# Mutating a minibinder against a nuclear transport factor 2 family protein

The target is a nuclear transport factor 2 family protein from Alphaproteobacteria.

Target sequence: MNINCGIDTGLSAQDERSISAVLIAYASAIDLRDWDLFRSCFIADCQADYGDFGSWQNIADFTDYMREAHARLGPTLHRISNIKLTNAQAGANATSYVDALLSPENKQGPMHRGIGSYDDFIVRTSDGWKIARRTFTALIIGSERDQA

Starting binder: RRAELYLRLARDRRLSAGRRARYLYLYYRERHGGRIDRETAERRLRELFAEEGIGPDRPRFKVAYFMFSIFFN

Modelled complex:
Amino acid sequence: MNINCGIDTGLSAQDERSISAVLIAYASAIDLRDWDLFRSCFIADCQADYGDFGSWQNIADFTDYMREAHARLGPTLHRISNIKLTNAQAGANATSYVDALLSPENKQGPMHRGIGSYDDFIVRTSDGWKIARRTFTALIIGSERDQA
Amino acid sequence: RRAELYLRLARDRRLSAGRRARYLYLYYRERHGGRIDRETAERRLRELFAEEGIGPDRPRFKVAYFMFSIFFN
């Protein structure tokens, strides 16, 4: 077991790795269009609050939204960074950044970029750690073009 | 008819900007098979939010425009 400088975070090193893997799997699932993997990252009655983008009260509806939003896009890249985990009653809190680049399907038009942060409450289930509650805060969104 | 419902939902100020953008996209898909001129559709989106005093520099409009552009992509 890895010891973090003698500081007891309340989460084992295994739990920290497993929780971080869920956050990364979420992003990979979108980019692979693997909606089964995407759903597996969340509990069935999860709460997802994406502000002005929308909110969803279960994983089925949230998955439908994500699938539709990516149906007409070409390659996408969601990068997760700055993962910070803290022990919480009945689970763990996680914060992270996302930087998403979204290509047009036919390569005509600009790239779209969404940058923001996640605040997640993650719970242990019989099938592993899963996101129970997520808040997404958008920081920078828009289209980007190469400069000449 | 479904197109009229989509337009009503796109105008529903209680819904998030992203959901309203999706319903406006669905309205145009139902009416035009998704072949509406993009410039015209973007102008209509701008007009929809302008009716509420929400200009193109407001965060809610930027979210709506971002999602609308993605759905039309």

All structures and effects on binding here are computed predictions, not measurements.

## Arginine 19 to methionine, valine 63 to tyrosine

How does this mutant compare with the starting binder?

Prediction: It is far less likely to bind, by the model, and cannot be placed confidently. Arg19, in helix 2, only grazes the target, while Val63, in helix 4, nestles against target Asp52, Phe53 and Ile141. Tyrosine may be too bulky there.

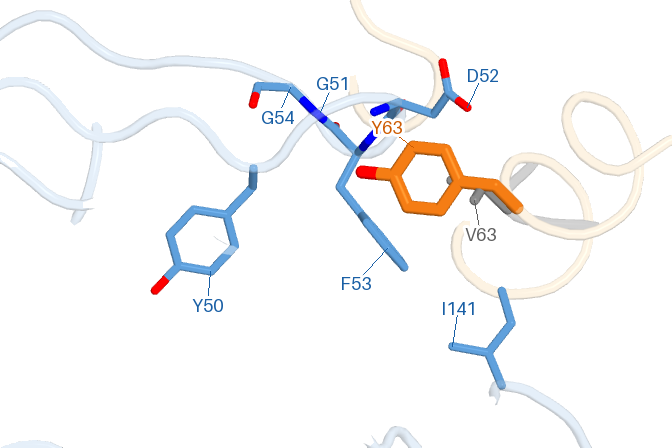
Valine 63 to tyrosine, overlaid on the earlier pose near target Asp52, Phe53 and Ile141, with the old side chain gray, the new orange and target residues blue. Throughout, dashed lines are the polar contacts of just the one model drawn; only those that persist from model to model count as bonds in the text.

## Alanine 17 to proline, arginine 19 to histidine

What follows from these helix 2 mutations?

Prediction: Binding becomes more likely, and this mutant becomes the incumbent, the design carried forward. Pro17 trades a backbone hydrogen bond with target Asp52 for packing. Where arginine skims the surface, His19 rests on target Gly54 and Trp56 and hydrogen-bonds to target Ser55's backbone. A compact polar ring plausibly suits this strand, though either mutation could contribute.

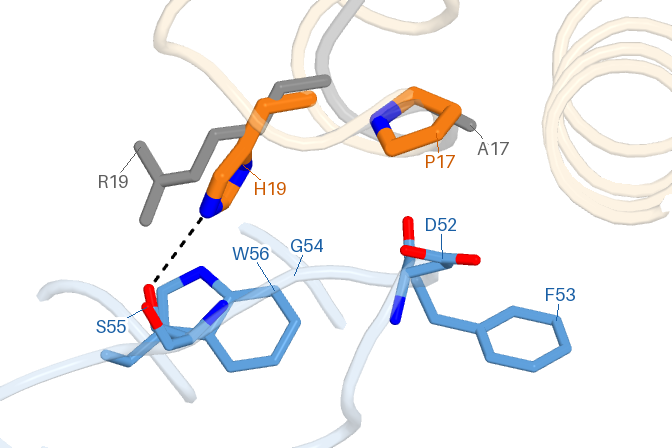
Alanine 17 to proline and arginine 19 to histidine, beside target Asp52 through Trp56.

## Phenylalanine 71 to leucine, asparagine 73 to lysine

What happens at the binder's C-terminus?

Prediction: The model finds binding far less likely. Phe71, in helix 4, covers target Tyr65, Glu68 and Ala69; leucine keeps only Glu68. The terminal Asn73 hydrogen-bonds to target His112 and Arg72's backbone, whereas lysine merely leans on Arg72. Both losses may matter.

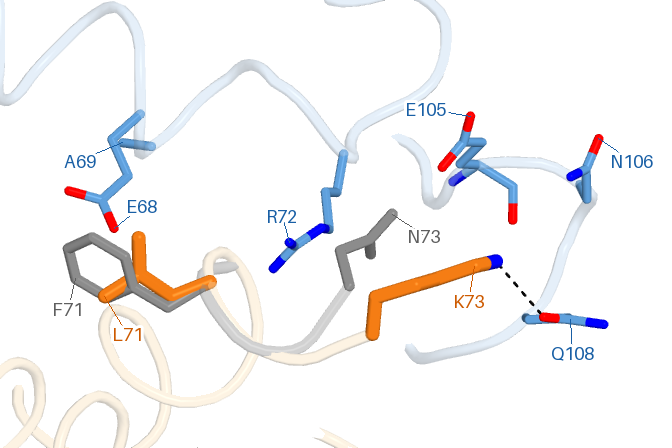
Phenylalanine 71 to leucine and asparagine 73 to lysine near target Glu68 and Arg72, with the old binder overlaid on the new pose.

## Arginine 29 to alanine, asparagine 73 to aspartate

How does this more negatively charged mutant fare?

Prediction: It is much less likely to bind. Helix 2 loses Arg29's faint contact with target Arg72. Asp73 loses asparagine's hydrogen bonds and its packing on target Leu73 and Pro104, perhaps because a carboxylate cannot donate to a backbone carbonyl.

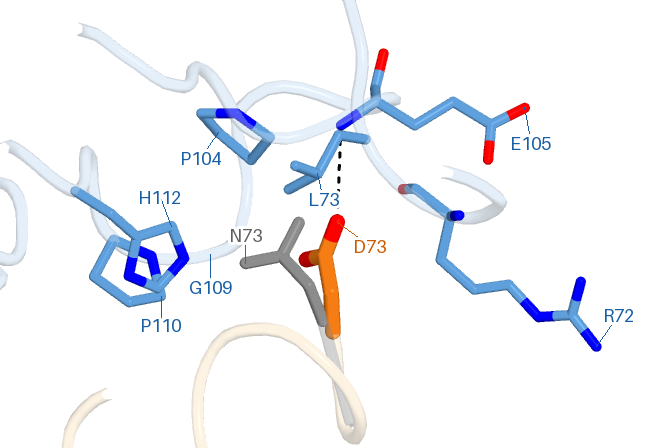
Asparagine 73 to aspartate, near target Arg72, Pro104 and His112.

## Phenylalanine 66 to tyrosine, methionine 67 to tyrosine

What do these tyrosines do in helix 4?

Prediction: Binding is far less likely, with no reliable pose. In the incumbent, Phe66 sits among target Phe53, His112, Arg113, Ile141 and Gly142, and Met67 touches target Phe53 and Tyr65. This largely nonpolar patch may lack room or partners for hydroxyl-bearing rings.

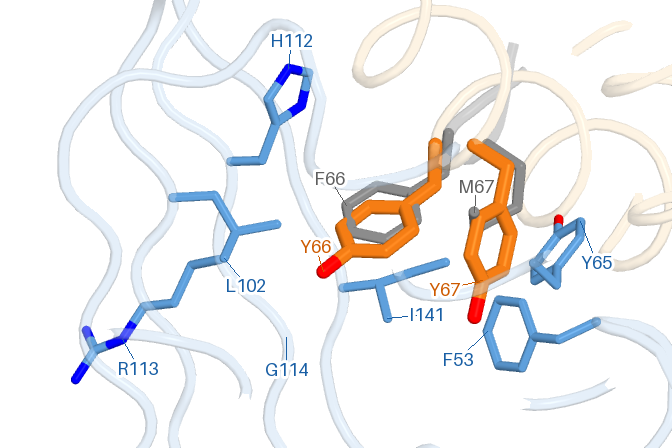
Phenylalanine 66 and methionine 67 to tyrosine, near target Phe53, Tyr65 and His112.

## Phenylalanine 71 to isoleucine, phenylalanine 72 to leucine

What if helix 4 ends in aliphatic residues?

Prediction: The modelled chance of binding drops sharply. Ile71 gives up the ring's packing on the target helix, only brushing Ala69 and Arg72 there. Binder position 72 remains peripheral, so position 71 seems the likelier cause.

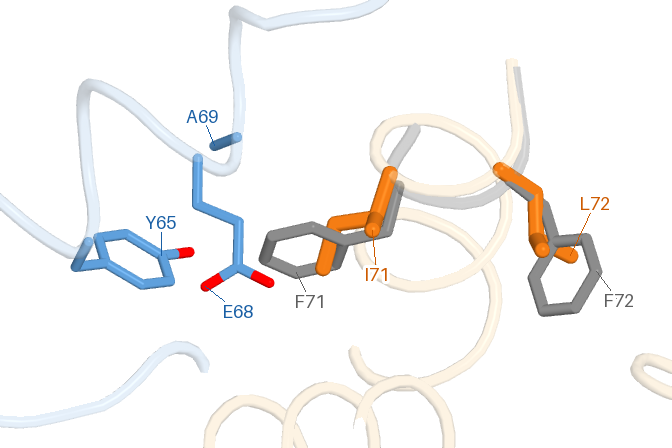
Phenylalanine 71 to isoleucine and phenylalanine 72 to leucine, by target Tyr65, Glu68 and Ala69.

## Serine 16 to glycine, phenylalanine 71 to tryptophan

How does this pair compare with the incumbent?

Prediction: It is far less likely to bind. Gly16, in the loop before helix 2, nearly loses serine's contact with target Asp52. Trp71 keeps phenylalanine's partners, but binder Ile70 leaves target Ala69. These small shifts do not explain so large a fall.

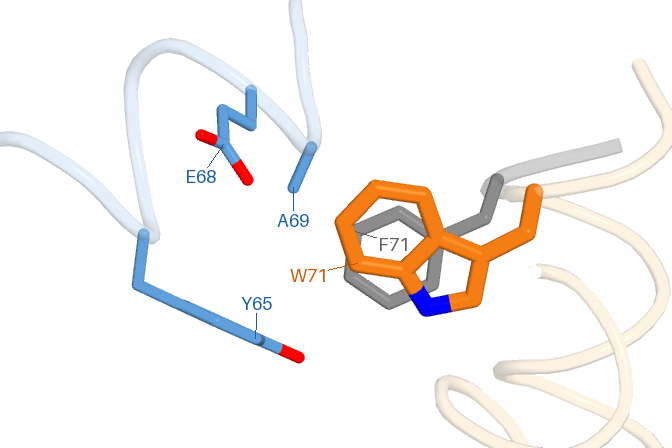
Phenylalanine 71 to tryptophan, against target Tyr65, Glu68 and Ala69.

## Valine 63 to tryptophan, asparagine 73 to histidine

What comes of adding rings at these positions?

Prediction: By the model, binding is much less likely and the pose uncertain. As with tyrosine, a large ring replacing Val63 may crowd target Asp52 and Phe53. Histidine could also upset Asn73's hydrogen bonds.

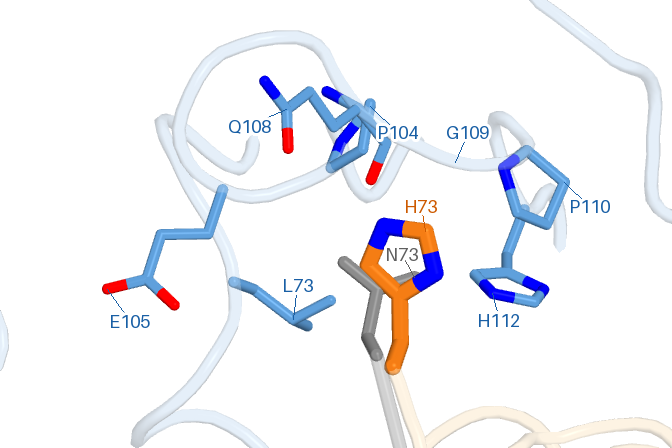
Asparagine 73 to histidine, near target Leu73, Pro104 and His112.

## Histidine 19 to glutamine, tyrosine 25 to glutamine

How does helix 2 respond to these amides?

Prediction: The mutant is far less likely to bind. Gln19 keeps target Gly54 but loses Trp56 and the bond to Ser55, suggesting that histidine's ring fits better. Gln25 loses tyrosine's light touch on target Arg72, and helix 4's contacts also shift.

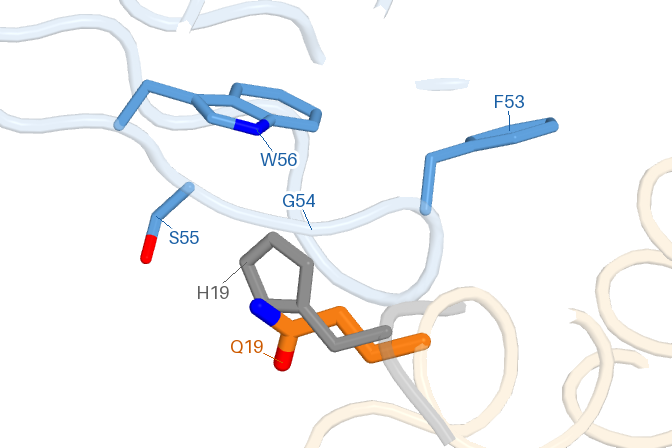
Histidine 19 to glutamine, beside target Gly54, Ser55 and Trp56.

## Arginine 60 to tyrosine, isoleucine 70 to valine

What is the effect of these helix 4 mutations?

Prediction: Binding becomes less likely. Tyr60 cannot replace arginine's salt bridge to target Asp52. Val70 retains target Ala69, Leu102 and His112, though it may fill that space less well, and binder Asn73 loses its bond to target Arg72.

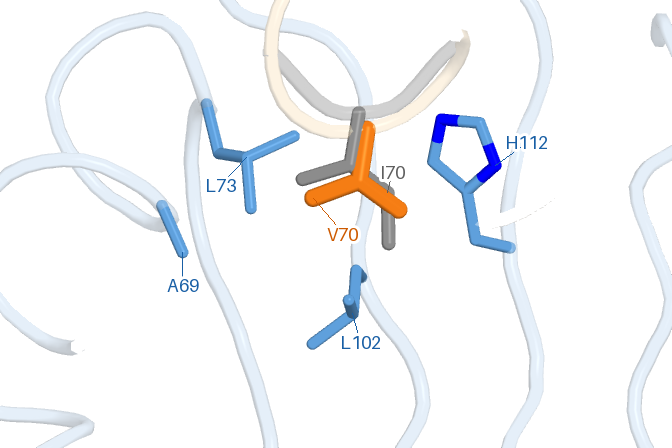
Isoleucine 70 to valine, among target Ala69, Leu102 and His112.

## Tyrosine 25 to leucine, arginine 38 to lysine

What happens with this pair in helices 2 and 3?

Prediction: The model rates it less likely to bind. Leu25 loses touch with target Arg72, while Lys38, like arginine, grazes target Pro110. The cost may be indirect, since binder Asn73 lets go of target Pro104 and His112.

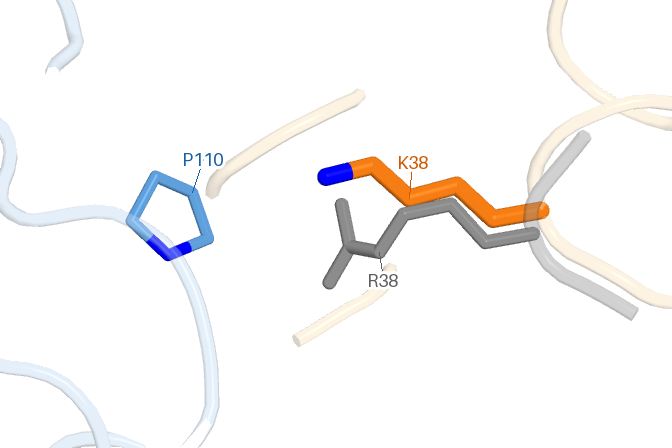
Arginine 38 to lysine, near target Pro110.

## Proline 17 to leucine, asparagine 73 to aspartate

How does this combination fare?

Prediction: Binding is much less likely. Leu17 exchanges packing on target Asp52 for a backbone hydrogen bond. Asp73 again loses asparagine's bonds to target Arg72 and His112, strengthening the inference that this position needs its amide.

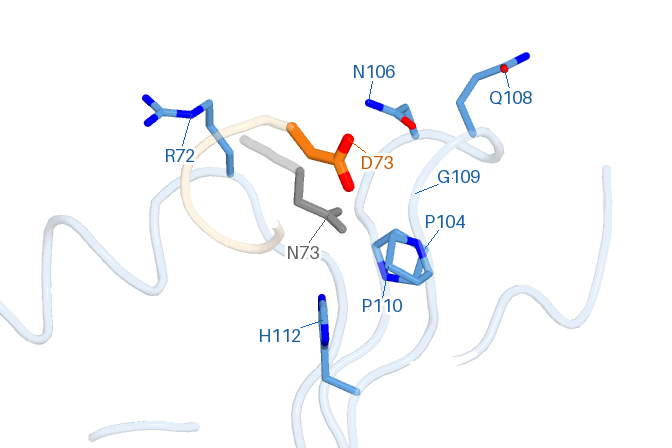
Asparagine 73 to aspartate, near target Arg72, Pro110 and His112.

## Proline 17 to methionine, arginine 60 to lysine

Where does this mutant stand?

Prediction: It is less likely to bind than the incumbent. Lys60 preserves the salt bridge to target Asp52, and Met17 swaps packing on that residue for a backbone bond. Proline's rigidity at the start of helix 2 may be missed, but the contacts leave this unsettled.

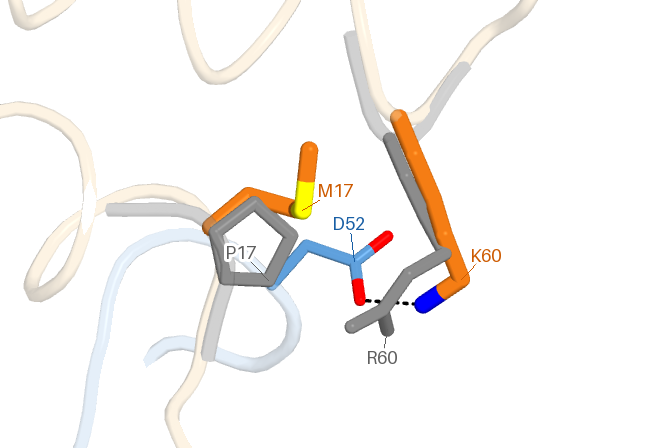
Proline 17 to methionine and arginine 60 to lysine, around target Asp52.

## Arginine 22 to asparagine, lysine 62 to leucine

What does removing these positive charges do?

Prediction: The model judges binding less likely. Arg22, in helix 2, packs on target Tyr65 and forms a salt bridge with target Glu68; short, neutral asparagine keeps only a trace of the packing. Position 62, in helix 4, skims target Ile141 either way.

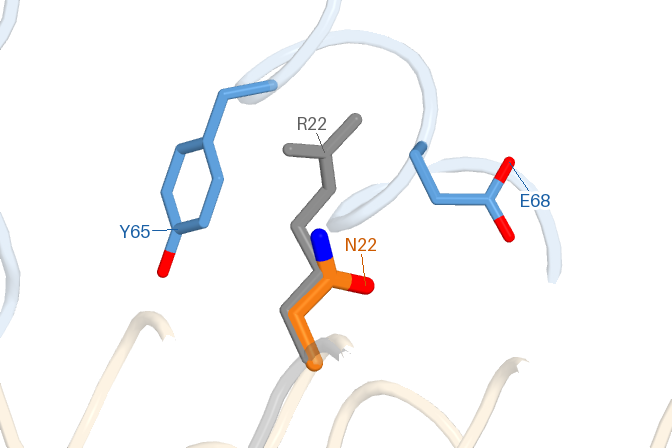
Arginine 22 to asparagine, near target Tyr65 and Glu68.

## Serine 16 to glutamine, leucine 26 to tyrosine

What comes of these larger side chains?

Prediction: This mutant is more likely to bind and becomes the incumbent. Ser16 only packs on target Asp52. Gln16 also hydrogen-bonds to the backbones of target Gly51, Gly54 and Ser55, and to Ser55's side chain; a longer amide seems suited to this glycine-rich stretch. Helix 2 gains a light contact from Tyr26 to target Glu68 but loses Arg22's salt bridge.

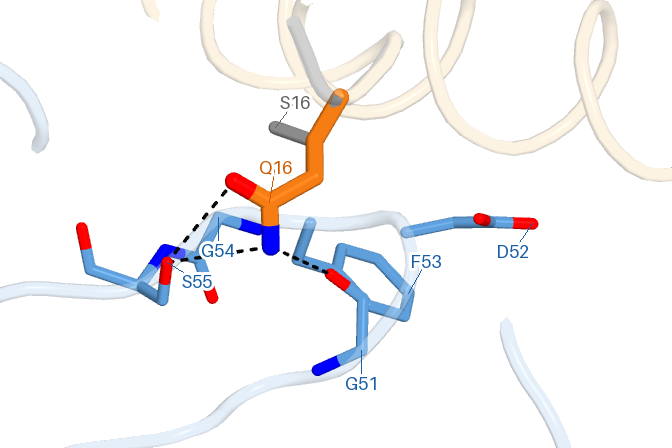
Serine 16 to glutamine, beside target Gly51 through Ser55.

## Glutamine 16 to alanine, arginine 58 to serine

How do these loop mutations affect the new incumbent?

Prediction: They make binding less likely. Ala16 still touches target Asp52 but loses glutamine's hydrogen bonds. Position 58 has no lasting target contact either way, which points to Gln16 without isolating it.

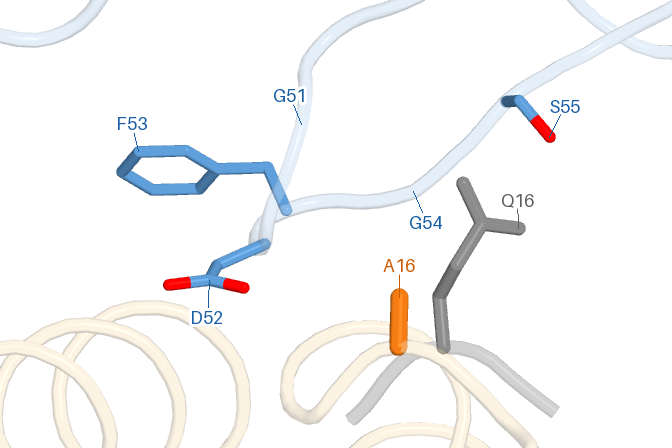
Glutamine 16 to alanine, beside target Gly51 through Ser55.

## Arginine 22 to phenylalanine, arginine 38 to phenylalanine

What happens when rings replace these arginines?

Prediction: The computed likelihood of binding falls. Phe22 adds packing on target Glu68 to that on Tyr65, and position 38 moves from target Pro110 to Arg145. However, binder Phe72 and Asn73 lose hydrogen bonds to target Arg72, which may outweigh the gains.

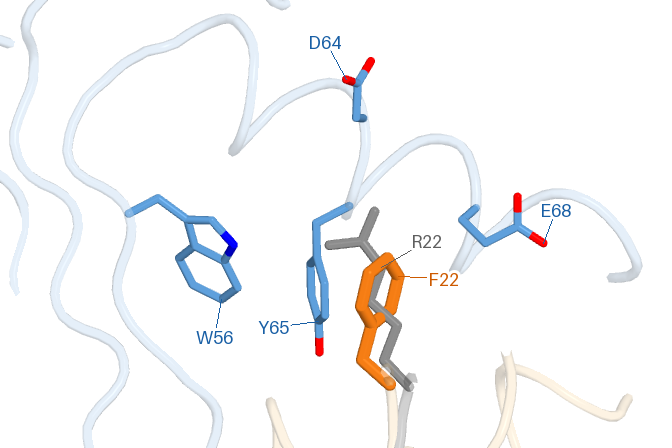
Arginine 22 to phenylalanine, near target Tyr65 and Glu68.

## What this target wants

The best design carries Gln16, Pro17, His19 and Tyr26. By the model, it is far more likely to bind than the starting binder, with a confident interface.

Final binder: RRAELYLRLARDRRLQPGHRARYLYYYYRERHGGRIDRETAERRLRELFAEEGIGPDRPRFKVAYFMFSIFFN

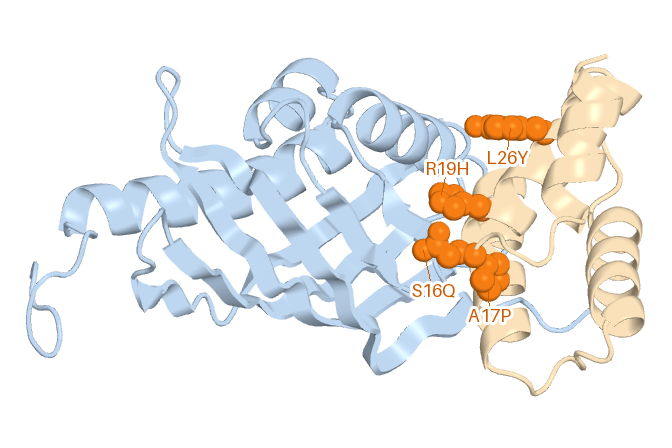
The final complex, with the target pale blue, the binder pale orange and mutated side chains as orange spheres.

Because mutations come in pairs, individual preferences remain inferences. Along target Gly51 through Trp56, the predictions favor hydrogen-bonding Gln16 and His19, rigid Pro17, and positively charged Arg60 beside target Asp52.

In helix 4, they favor closely fitted nonpolar side chains: small Val63, aromatic Phe66 and Phe71, flexible Met67 and branched Ile70. They also favor Asn73's amide against target Arg72 and His112, and long Arg22 over target Tyr65.

The predictions discourage large rings at binder position 63, paired tyrosines at 66 and 67, resizing Phe71, and charged or ring replacements for Asn73.